# Nanobody recognition of the regulator Mb3439c

Mb3439c is a helix-turn-helix transcriptional regulator from Mycobacterium bovis. The site considered here is largely helical, mixing hydrophobic side chains with polar and charged ones.

Target sequence: MTTRPATDRRKMPTGREEVAAAILQAATDLFAERGPAATSIRDIAARSKVNHGLVFRHFGTKDQLVGAVLDHLGTKLTRLLHSEAPADIIERALDRHGRVLARALLDGYPVGQLQQRFPNVAELLDAVRPRYDSDLGARLAVAHALALQFGWRLFAPMLRSATGIDELTGDELRLSVNDAVARILEPH

Starting nanobody: QVQLVESGGGVVQPGRSLRLSCAASGFTLLIIYMGWYRQAPGKQRELVARIDNKDGETNYADSVKGRFTISRDNSKNTMYLQMNSLKPEDTAVYYCAARRYFPFFYFFTYWGQGTQVTVSS

Co-folded model of the target and the binder:
């Protein structure tokens, strides 16, 4: 019984797109695991099963690859935020994106110059600015809100321990931080 | 804090219309979308319609496409669901929801208390 188109030989999609996707996935996983500074192009090539010349061809420098990973994580998070995905799935994506971002910043990567597809500080300022009488007031409010959030992302275990709030659930803390950010961003 | 208060539910005959309203109050900056969900007895809550706060893009459940219209009045921080050609299977508690996302770090979904819609002869 001959059943089929025997030679649908194209097992692989276009090599360029599949190679780029494999590199991006490997880089994303390694950056989430160890951060960009502890991950070499060779590590990424090995994990994605491509030679490291292809990494450079698809993504350029490591700085550019860090930017592409952050854009990828942001795009994935945005898709999840606009979906019916369970909250824990969204939270894991948020945590992964935030940790890679924080590690890249601490390692000295120029993240603000590297990311092209996220709301940036300018977009946040545009949303806040109409609520303030002065431009400086709006800029300071945004800066304070960002500083608070980075502080919690980077130092939550220390902050919780030092202030005796280890008993709060993650959800309770997130609500508290969300309320604090909102208060900082509201003019008075 | 964001508070969401629904209104406009009631009992109607099949084929009639209702308009639900959801008034949002409190700090509404960075709400990325608002939406209507419903839960019939013995069923899980399901998305009915949602509207993106930035560009106004809408999404509808297949079961309500062409009959329901979501809209928003930004000047009143109020979202609406116009429900036309109502059917008995539309009977449910309808909930307003709003999702806040502060880029990079936090999201939270606020829910209203729900309003009953009953479609029966």
């Amino acid at each position: 019984m001959t059943t089929r188109p025997a030679t649908d030989r194209r097992k692989m999609p276009t090599g360029r797109e599949e190679v780029a996707a494999a590199i991006l996935q490997a880089a994303t996983d390694l950056f989430a695991e160890r951060g960009p500074a502890a991950t070499s192009i060779r590590d990424i090539a090995a994990r994605s099963k491509v030679n490291h010349g292809l990494v450079f061809r698809h993504f350029g420098t490591k700085d550019q690859l860090v930017g592409a990973v952050l854009d990828h994580l942001g795009t994935k998070l945005t898709r999840l935020l606009h979906s019916e995905a369970p909250a824990d799935i969204i939270e894991r994506a948020l945590d992964r994106h935030g940790r890679v971002l924080a590690r890249a910043l601490l390692d000295g990567y120029p993240v603000g110059q590297l990311q092209q597809r996220f709301p940036n500080v300018a977009e946040l300022l545009d949303a806040v600015r109409p609520r303030y009488d002065s431009d400086l007031g709006a800029r300071l409010a945004v800066a304070h809100a960002l500083a608070l959030q980075f502080g919690w992302r980077l130092f939550a275990p220390m902050l919780r321990s030092a202030t005796g709030i280890d008993e709060l659930t993650g959800d309770e803390l997130r609500l508290s931080v969300n309320d604090a950010v909102a208060r900082i961003l509201e003019p008075h | 804090q964001v508070q969401l208060v629904e209104s406009g539910g009631g009992v109607v005959q099949p084929g009639r219309s209702l308009r639900l309203s959801c008034a949002a109050s409190g700090f509404t900056l960075l709400i990325i979308y608002m939406g209507w969900y419903r839960q019939a007895p013995g069923k899980q809550r399901e998305l009915v319609a949602r509207i993106d706060n930035k560009d106004g893009e809408t999404n509808y459940a297949d079961s309500v496409k062409g009959r329901f219209t979501i809209s928003r009045d930004n000047s009143k921080n109020t979202m609406y669901l116009q429900m036309n050609s109502l059917k008995p299977e539309d009977t449910a508690v309808y909930y307003c929801a709003a999702r806040r996302y502060f880029p990079f770090f936090y999201f939270f979904t606020y829910w209203g208390q729900g309003t009953q819609v009953t479609v029966s002869s």

All structures and binding outcomes described here are computed, not measured. Numbering is sequential along each chain and follows no antibody scheme.

In the starting model, the binder's third complementarity-determining region (CDR3) lies among helices bearing target L81, I90, Q149 and V181. CDR1 reaches target L124 and L185, while CDR2 and the framework meet target H82 and E84. Each variant is built on and compared with the working design, the best so far.

## F27M/I32T/Y33T

In CDR1, F27 rests against target R131, A182, L185 and E186, I32 grazes L81 and H82, and Y33 contacts H82. Adding these substitutions should make binding much weaker. The variant cannot be placed reliably, so contacts offer no explanation.

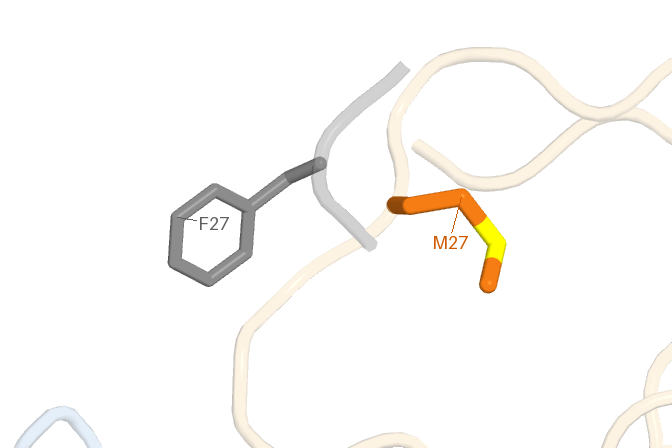
F27M, with the old binder overlaid on the new pose, the old side chain gray and the new orange; target residues, blue elsewhere, are too distant to draw. Dashes in these pictures mark polar contacts in a single prediction; the text follows the consensus of the predictions, so the two can differ.

## Y33R/F105M/F107P/F108T

Binder Y33 contacts target H82. In CDR3, F105 meets target Q149, F150 and R153, F107 covers L81, A87, I90 and E91, and F108 touches L175. When all four are replaced, the predicted complex is about as tight as before. The binder shifts, R33 forms a salt bridge with target E84, and T108 hydrogen-bonds to N178, but P107 keeps only L81. Gains and losses may cancel.

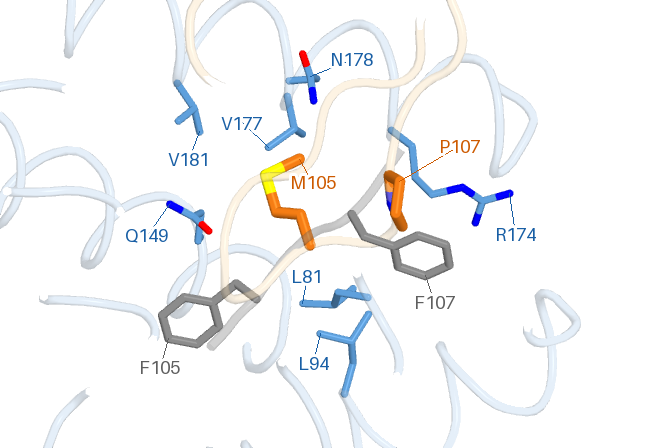
F105M and F107P among target L81, L94, Q149, V177 and N178.

## F107V

Here valine alone replaces the CDR3 ring covering target L81, A87, I90 and E91. Modeling suggests a large loss of affinity. V107 reaches only L81 and I90, and binder Y37 loses its hydrogen bond to target E84. In this version of the loop, valine probably leaves the patch underfilled.

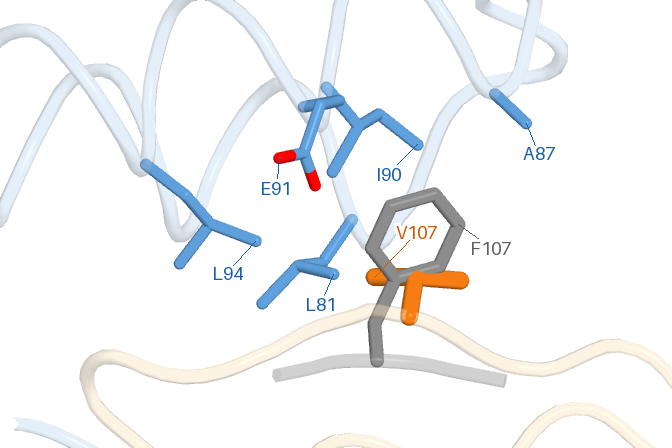
F107V beside target L81, A87, I90, E91 and L94.

## F105M

The CDR3 ring of F105 lies against target Q149, F150 and R153, and its backbone hydrogen-bonds to R153. Adding F105M should make binding tighter. Methionine keeps that bond and the Q149 contact while reaching target A145 and L146, suggesting that a flexible chain fits here better than a rigid phenyl ring. This variant becomes the working design.

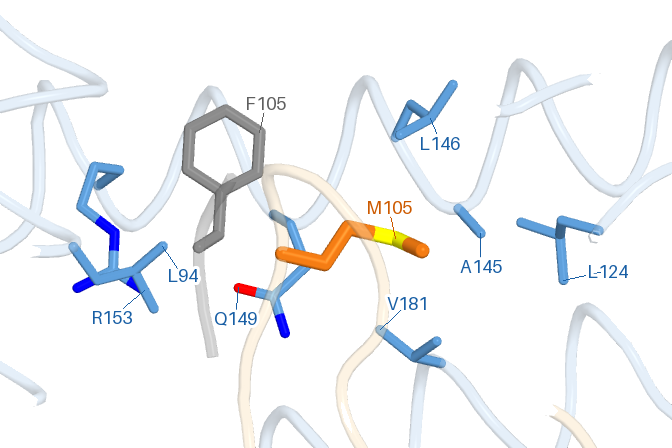
F105M among target A145, L146, Q149 and R153.

## M105W/Y106N/F107E

Within CDR3, M105 contacts target A145, L146 and Q149, Y106 meets Q149, N178 and V181, and F107 covers the I90 patch. With these substitutions, the modeled complex is weaker. The pose changes: W105 moves to target R174 and V177, N106 bonds to E91, and E107 to N178. Tryptophan may be too bulky for the former niche, and glutamate ill suited to hydrophobic surface beside acidic E91.

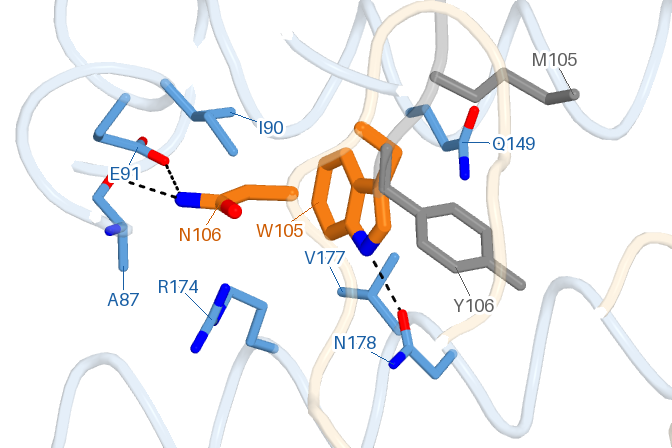
M105W and Y106N with target I90, E91, Q149, R174 and V177.

## Y101G

Y101 in CDR3 leans on target L77 and L81. Modeling suggests that, upon Y101G, the binder loses affinity. Glycine makes no lasting contact, so the likely cost is lost hydrophobic packing, perhaps compounded by a looser loop.

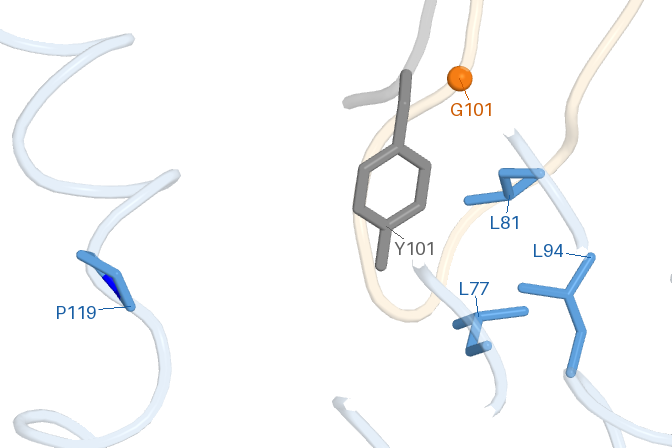
Y101G near target L77, L81, L94 and P119.

## I32K/Y101W/P103Y

I32 in CDR1 and Y101 in CDR3 both contact target L81, while binder P103 skims target P119, N120 and L146. Adding these substitutions should weaken binding greatly. In a shifted pose, K32 pairs with target E123, W101 spreads toward N120, and Y103 meets Q149, N178 and V181. Binder R99 loses its bond to the L81 backbone. The larger residues may win their contacts by displacing the binder from a better position.

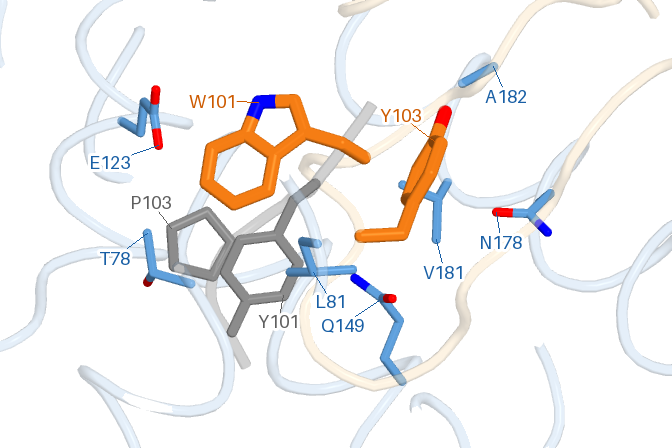
Y101W and P103Y with target T78, L81, E123, Q149, N178 and V181.

## L29W/I32F/Y33I/F104L

CDR1 residues L29, I32 and Y33 touch target A127, L81 and H82, respectively, and F104 in CDR3 sits against target H97, L101 and F118. When the substitutions are introduced, the predicted complex is weaker. The binder moves, W29 reaches target R131 and L185, and F32 meets E123. L104 gives up target L101 and F118, and binder Y37 leaves E84. Extra CDR1 bulk or the lost CDR3 ring could be responsible.

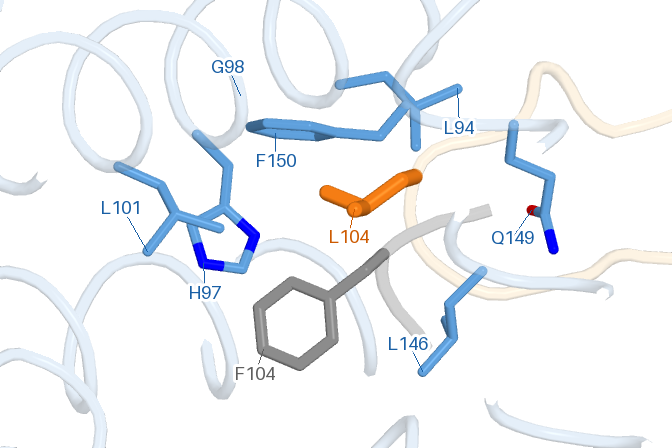
F104L among target H97, L101, L146, Q149 and F150.

## D52E/F102Y/M105S/F107V

D52 in CDR2 hydrogen-bonds to target H82. In CDR3, F102 contacts target L124, V181 and L185, M105 lies by L146, and F107 covers the I90 patch. Modeling suggests that the binder gains affinity, and all four substitutions are carried forward.

The longer E52 adds packing against H82, and Y102 hydrogen-bonds to target Q149. S105 preserves the backbone bond to target R153, while V107 gains one to E91. Because F107V alone is strongly unfavorable, its partners probably let the loop settle differently, though none can be credited individually.

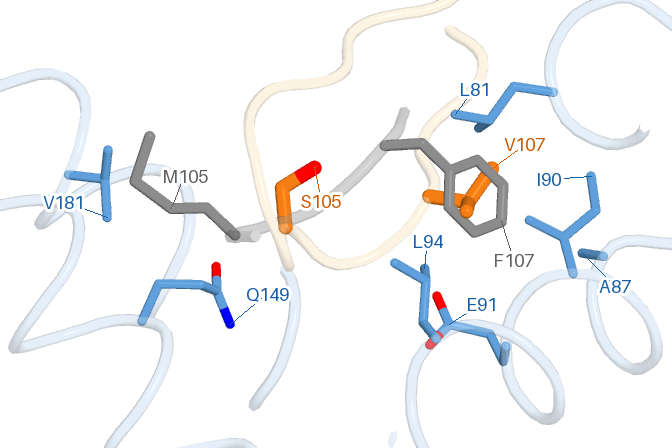
M105S and F107V with target L81, I90, E91, Q149 and V181.

## L30I/Y101G/Y102F/F108T

L30 in CDR1 touches target L185. In CDR3, Y101 contacts target L81 and L94, Y102 bonds to Q149, and F108 meets L175. Adding this set should make binding weaker. I30 and G101 make little contact, F102 cannot form the hydroxyl bond, and T108 trades packing for a bond to target N178. The result agrees with Y101G alone, although the others may contribute.

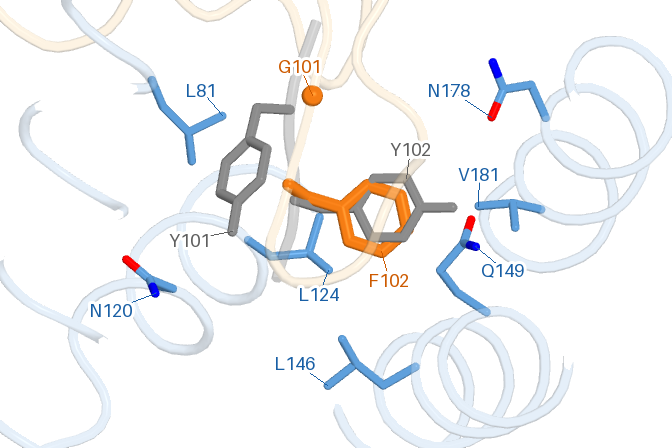
Y102F and Y101G near target L81, L124, L146, Q149 and V181.

## R50L/Y101M/V107Y/Y110E

R50 in CDR2 bonds to the target H82 backbone and forms a salt bridge with E84. In CDR3, Y101 contacts target L81 and L94, V107 meets I90 and E91, and Y110 has no regular partner. With these substitutions, the complex is predicted to be far weaker. No dependable structure emerges. Leucine cannot reproduce arginine's salt bridge, but that explanation remains conjecture.

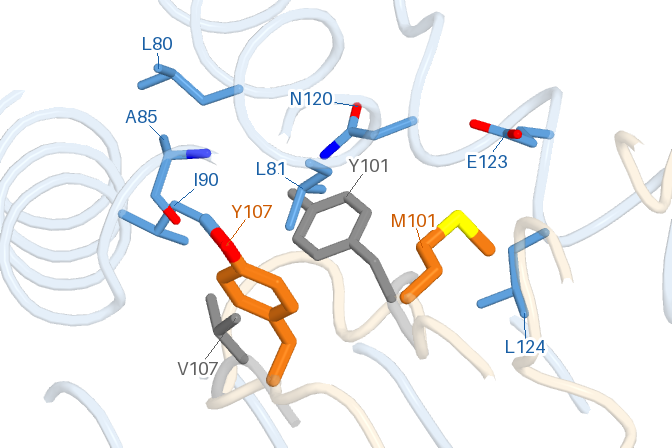
V107Y and Y101M with target L80, L81, I90, N120 and L124.

## L29T/Y33K/R99W/R100N

In CDR1, L29 contacts target A127 and V128, and Y33 contacts H82. The CDR3 arginines R99 and R100 bond to the target backbone at L81 and N178, respectively. Modeling suggests that replacing all four sharply lowers affinity. The binder's placement is uncertain, leaving loss of the arginine bonds as only one possible cause.

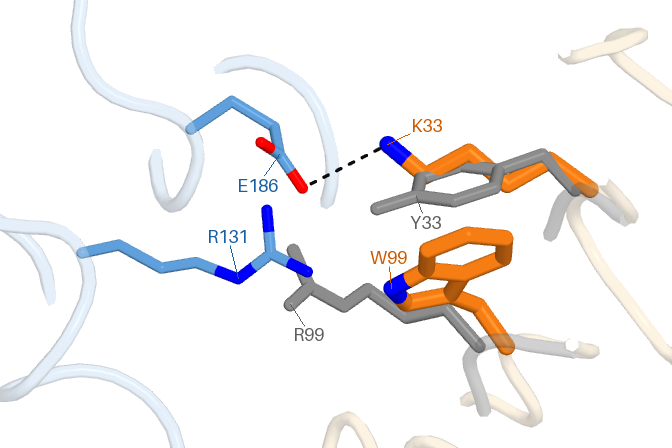
Y33K and R99W, with the old binder overlaid on the new pose, near target R131 and E186.

## P103G

P103 in CDR3 nestles against target N120, V121 and L146. Adding P103G should make binding slightly weaker. Glycine forms a backbone hydrogen bond to N120, which may partly repay the loss of proline's packing and rigidity.

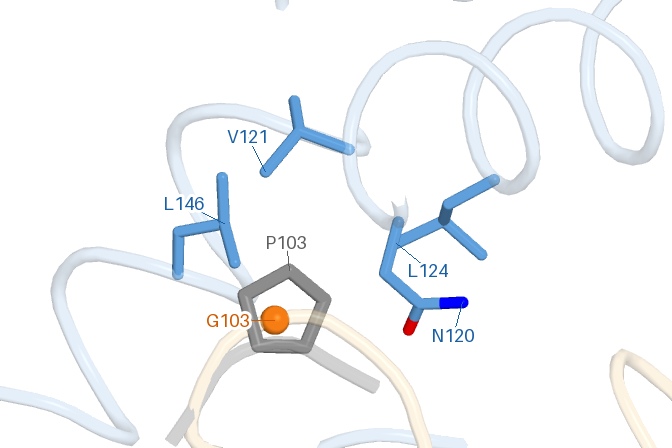
P103G beside target N120, V121, L124 and L146.

## Y101N/P103G/T109N

In CDR3, Y101 contacts target L81 and L94, P103 sits by V121, and T109 has no persistent contact. When all three are replaced, the computed complex is essentially as tight as before. N101 retains L81, while G103 and N109 only brush the target. These thinner contacts do not explain the tolerance.

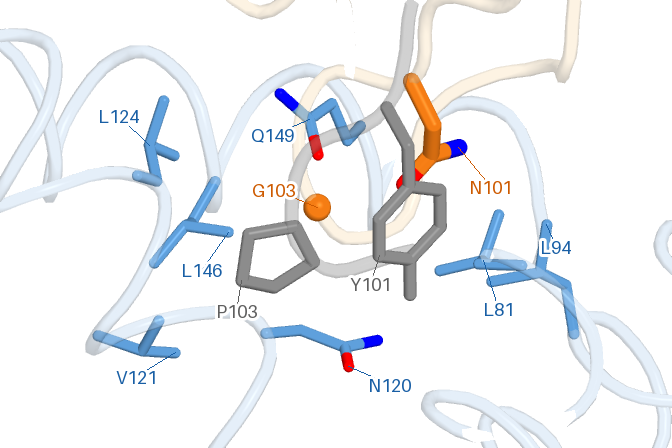
P103G and Y101N among target L81, L94, N120, V121 and Q149.

## Y101N/P103G/F108T

The same substitutions at Y101 and P103 now accompany replacement of F108, which rests on target L175. Modeling suggests a large drop in affinity. N101 still touches target L81, G103 bonds to N120 and T108 to N178, but binder R99 and R100 lose their bonds to the L81 and N178 backbones. Removing three rings together may unsettle CDR3 in this background.

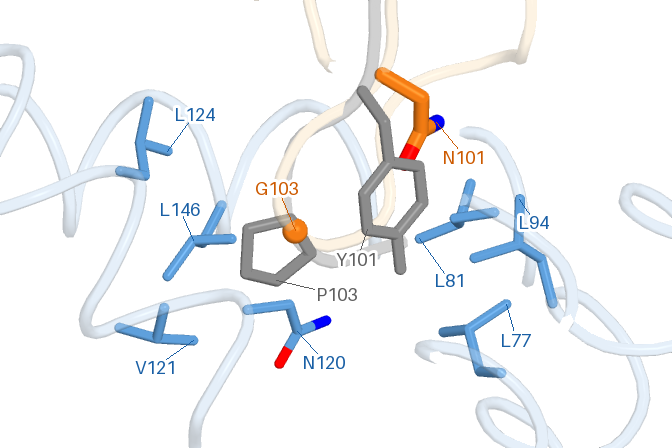
P103G and Y101N with target L77, L81, L94, N120 and L146.

## L30Y

L30 in CDR1 contacts target L185. Adding L30Y should leave binding about the same. Tyrosine lies against target E123 and L124 and hydrogen-bonds to E123, a gain perhaps offset by losses elsewhere, including binder R100's bond to the N178 backbone.

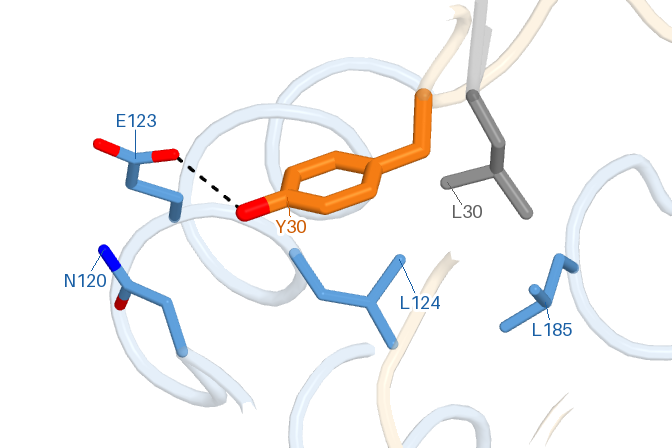
L30Y near target N120, E123, L124 and L185.

## F27Y/Y33L/S105H

In CDR1, F27 meets target A182, L185 and E186, and Y33 meets H82. S105 in CDR3 bonds through its backbone to target R153. With these substitutions, the predicted strength of the complex hardly changes. Y27 stays by A182, and H105 keeps the R153 bond while filling space beside target A145 and L146. Looser contact with H82, from both L33 and E52, may cancel any benefit.

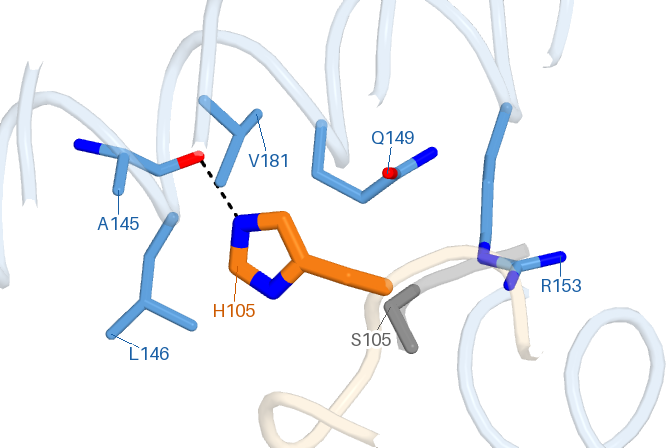
S105H among target A145, L146, Q149, R153 and V181.

## Y33F/K54S/T109N

Y33 in CDR1 contacts target H82, K54 in CDR2 forms a salt bridge with target E123, and T109 in CDR3 lacks a stable partner. Modeling suggests a slight gain in affinity, and this variant becomes the working design. All three new residues make only marginal contact, and the salt bridge disappears. The benefit may be indirect, since binder I32 now meets target L81 and R99 bonds to the S83 backbone.

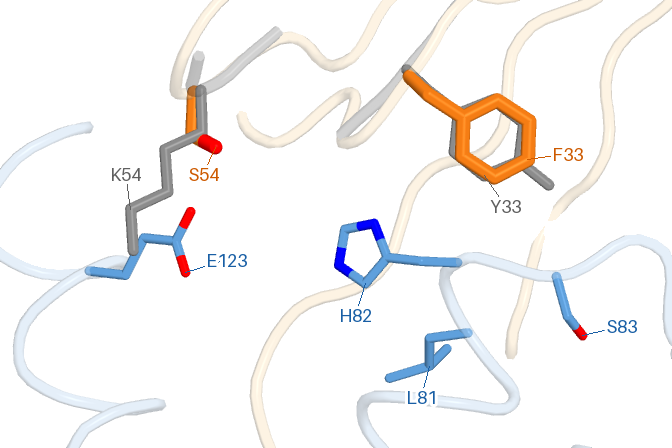
Y33F and K54S with target L81, H82, S83 and E123.

## E57S/Y101N/P103G/F108T

E57 in CDR2 makes no sustained contact. In CDR3, Y101 meets target L81 and L94, P103 meets N120 and V121, and F108 meets R174, L175 and N178. Adding these substitutions should make little difference to binding. S57 stays free, N101 keeps L81, G103 makes glancing contact, and T108 bonds to N178. The same CDR3 trio is very costly without Y33F/K54S/T109N, a dependence the contacts do not clearly explain.

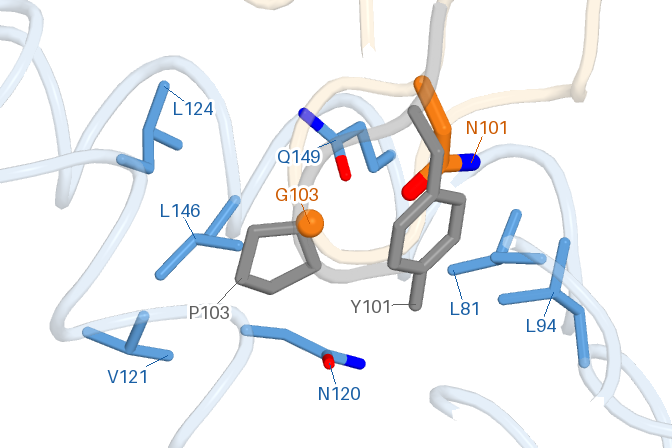
P103G and Y101N near target L81, L94, N120, L124 and Q149.

## The resulting design

The best design carries Y33F/D52E/K54S/F102Y/F105S/F107V/T109N. Its interface is modeled with confidence, and its predicted binding is far better than that of the starting nanobody.

Final sequence: QVQLVESGGGVVQPGRSLRLSCAASGFTLLIIFMGWYRQAPGKQRELVARIENSDGETNYADSVKGRFTISRDNSKNTMYLQMNSLKPEDTAVYYCAARRYYPFSYVFNYWGQGTQVTVSS

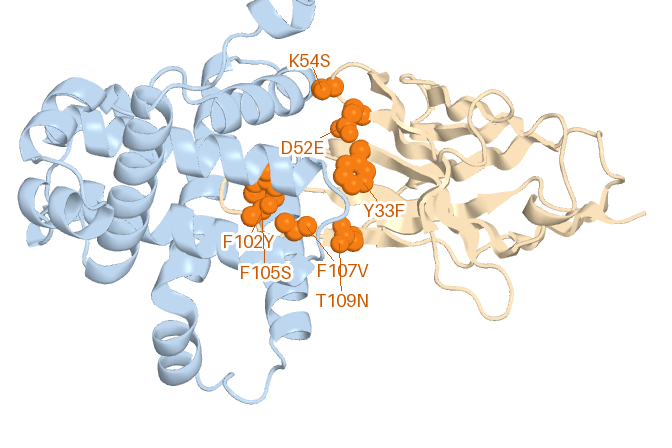
The final complex, with the target pale blue, the binder pale orange and side chains that differ from the start as orange spheres.

## What the target asks of a binder

The predictions favor a CDR3 that combines hydrophobic packing with backbone hydrogen bonds. In the final model, binder Y101 covers target L81 and L94, Y102 meets L124 and V181, P103 meets V121, F104 lies by L146 and F150, and F108 covers L175. Small residues suffice at binder positions 105 and 107, whose backbones bond to target R153 and E91, but valine at 107 is favored only in company with D52E/F102Y/M105S.

Around this core, the favored designs offer polar partners to the target stretch from L81 to A85: binder Y37, R50, E52 and R99, with R50 countering the charge of E84. They also keep hydrophobic CDR1 residues at 27, 29 and 30, whereas the salt bridge to target E123 appears dispensable.

The predictions argue against glycine at binder position 101, an isolated valine substitution at 107, and combinations of bulky residues that shift the pose. Variants that remove R50, or R99 and R100, fare very poorly, though never with those changes isolated. Stripping several rings from CDR3 is at best neutral for Y101N/P103G/F108T, so such substitutions need to be judged in the design that will carry them.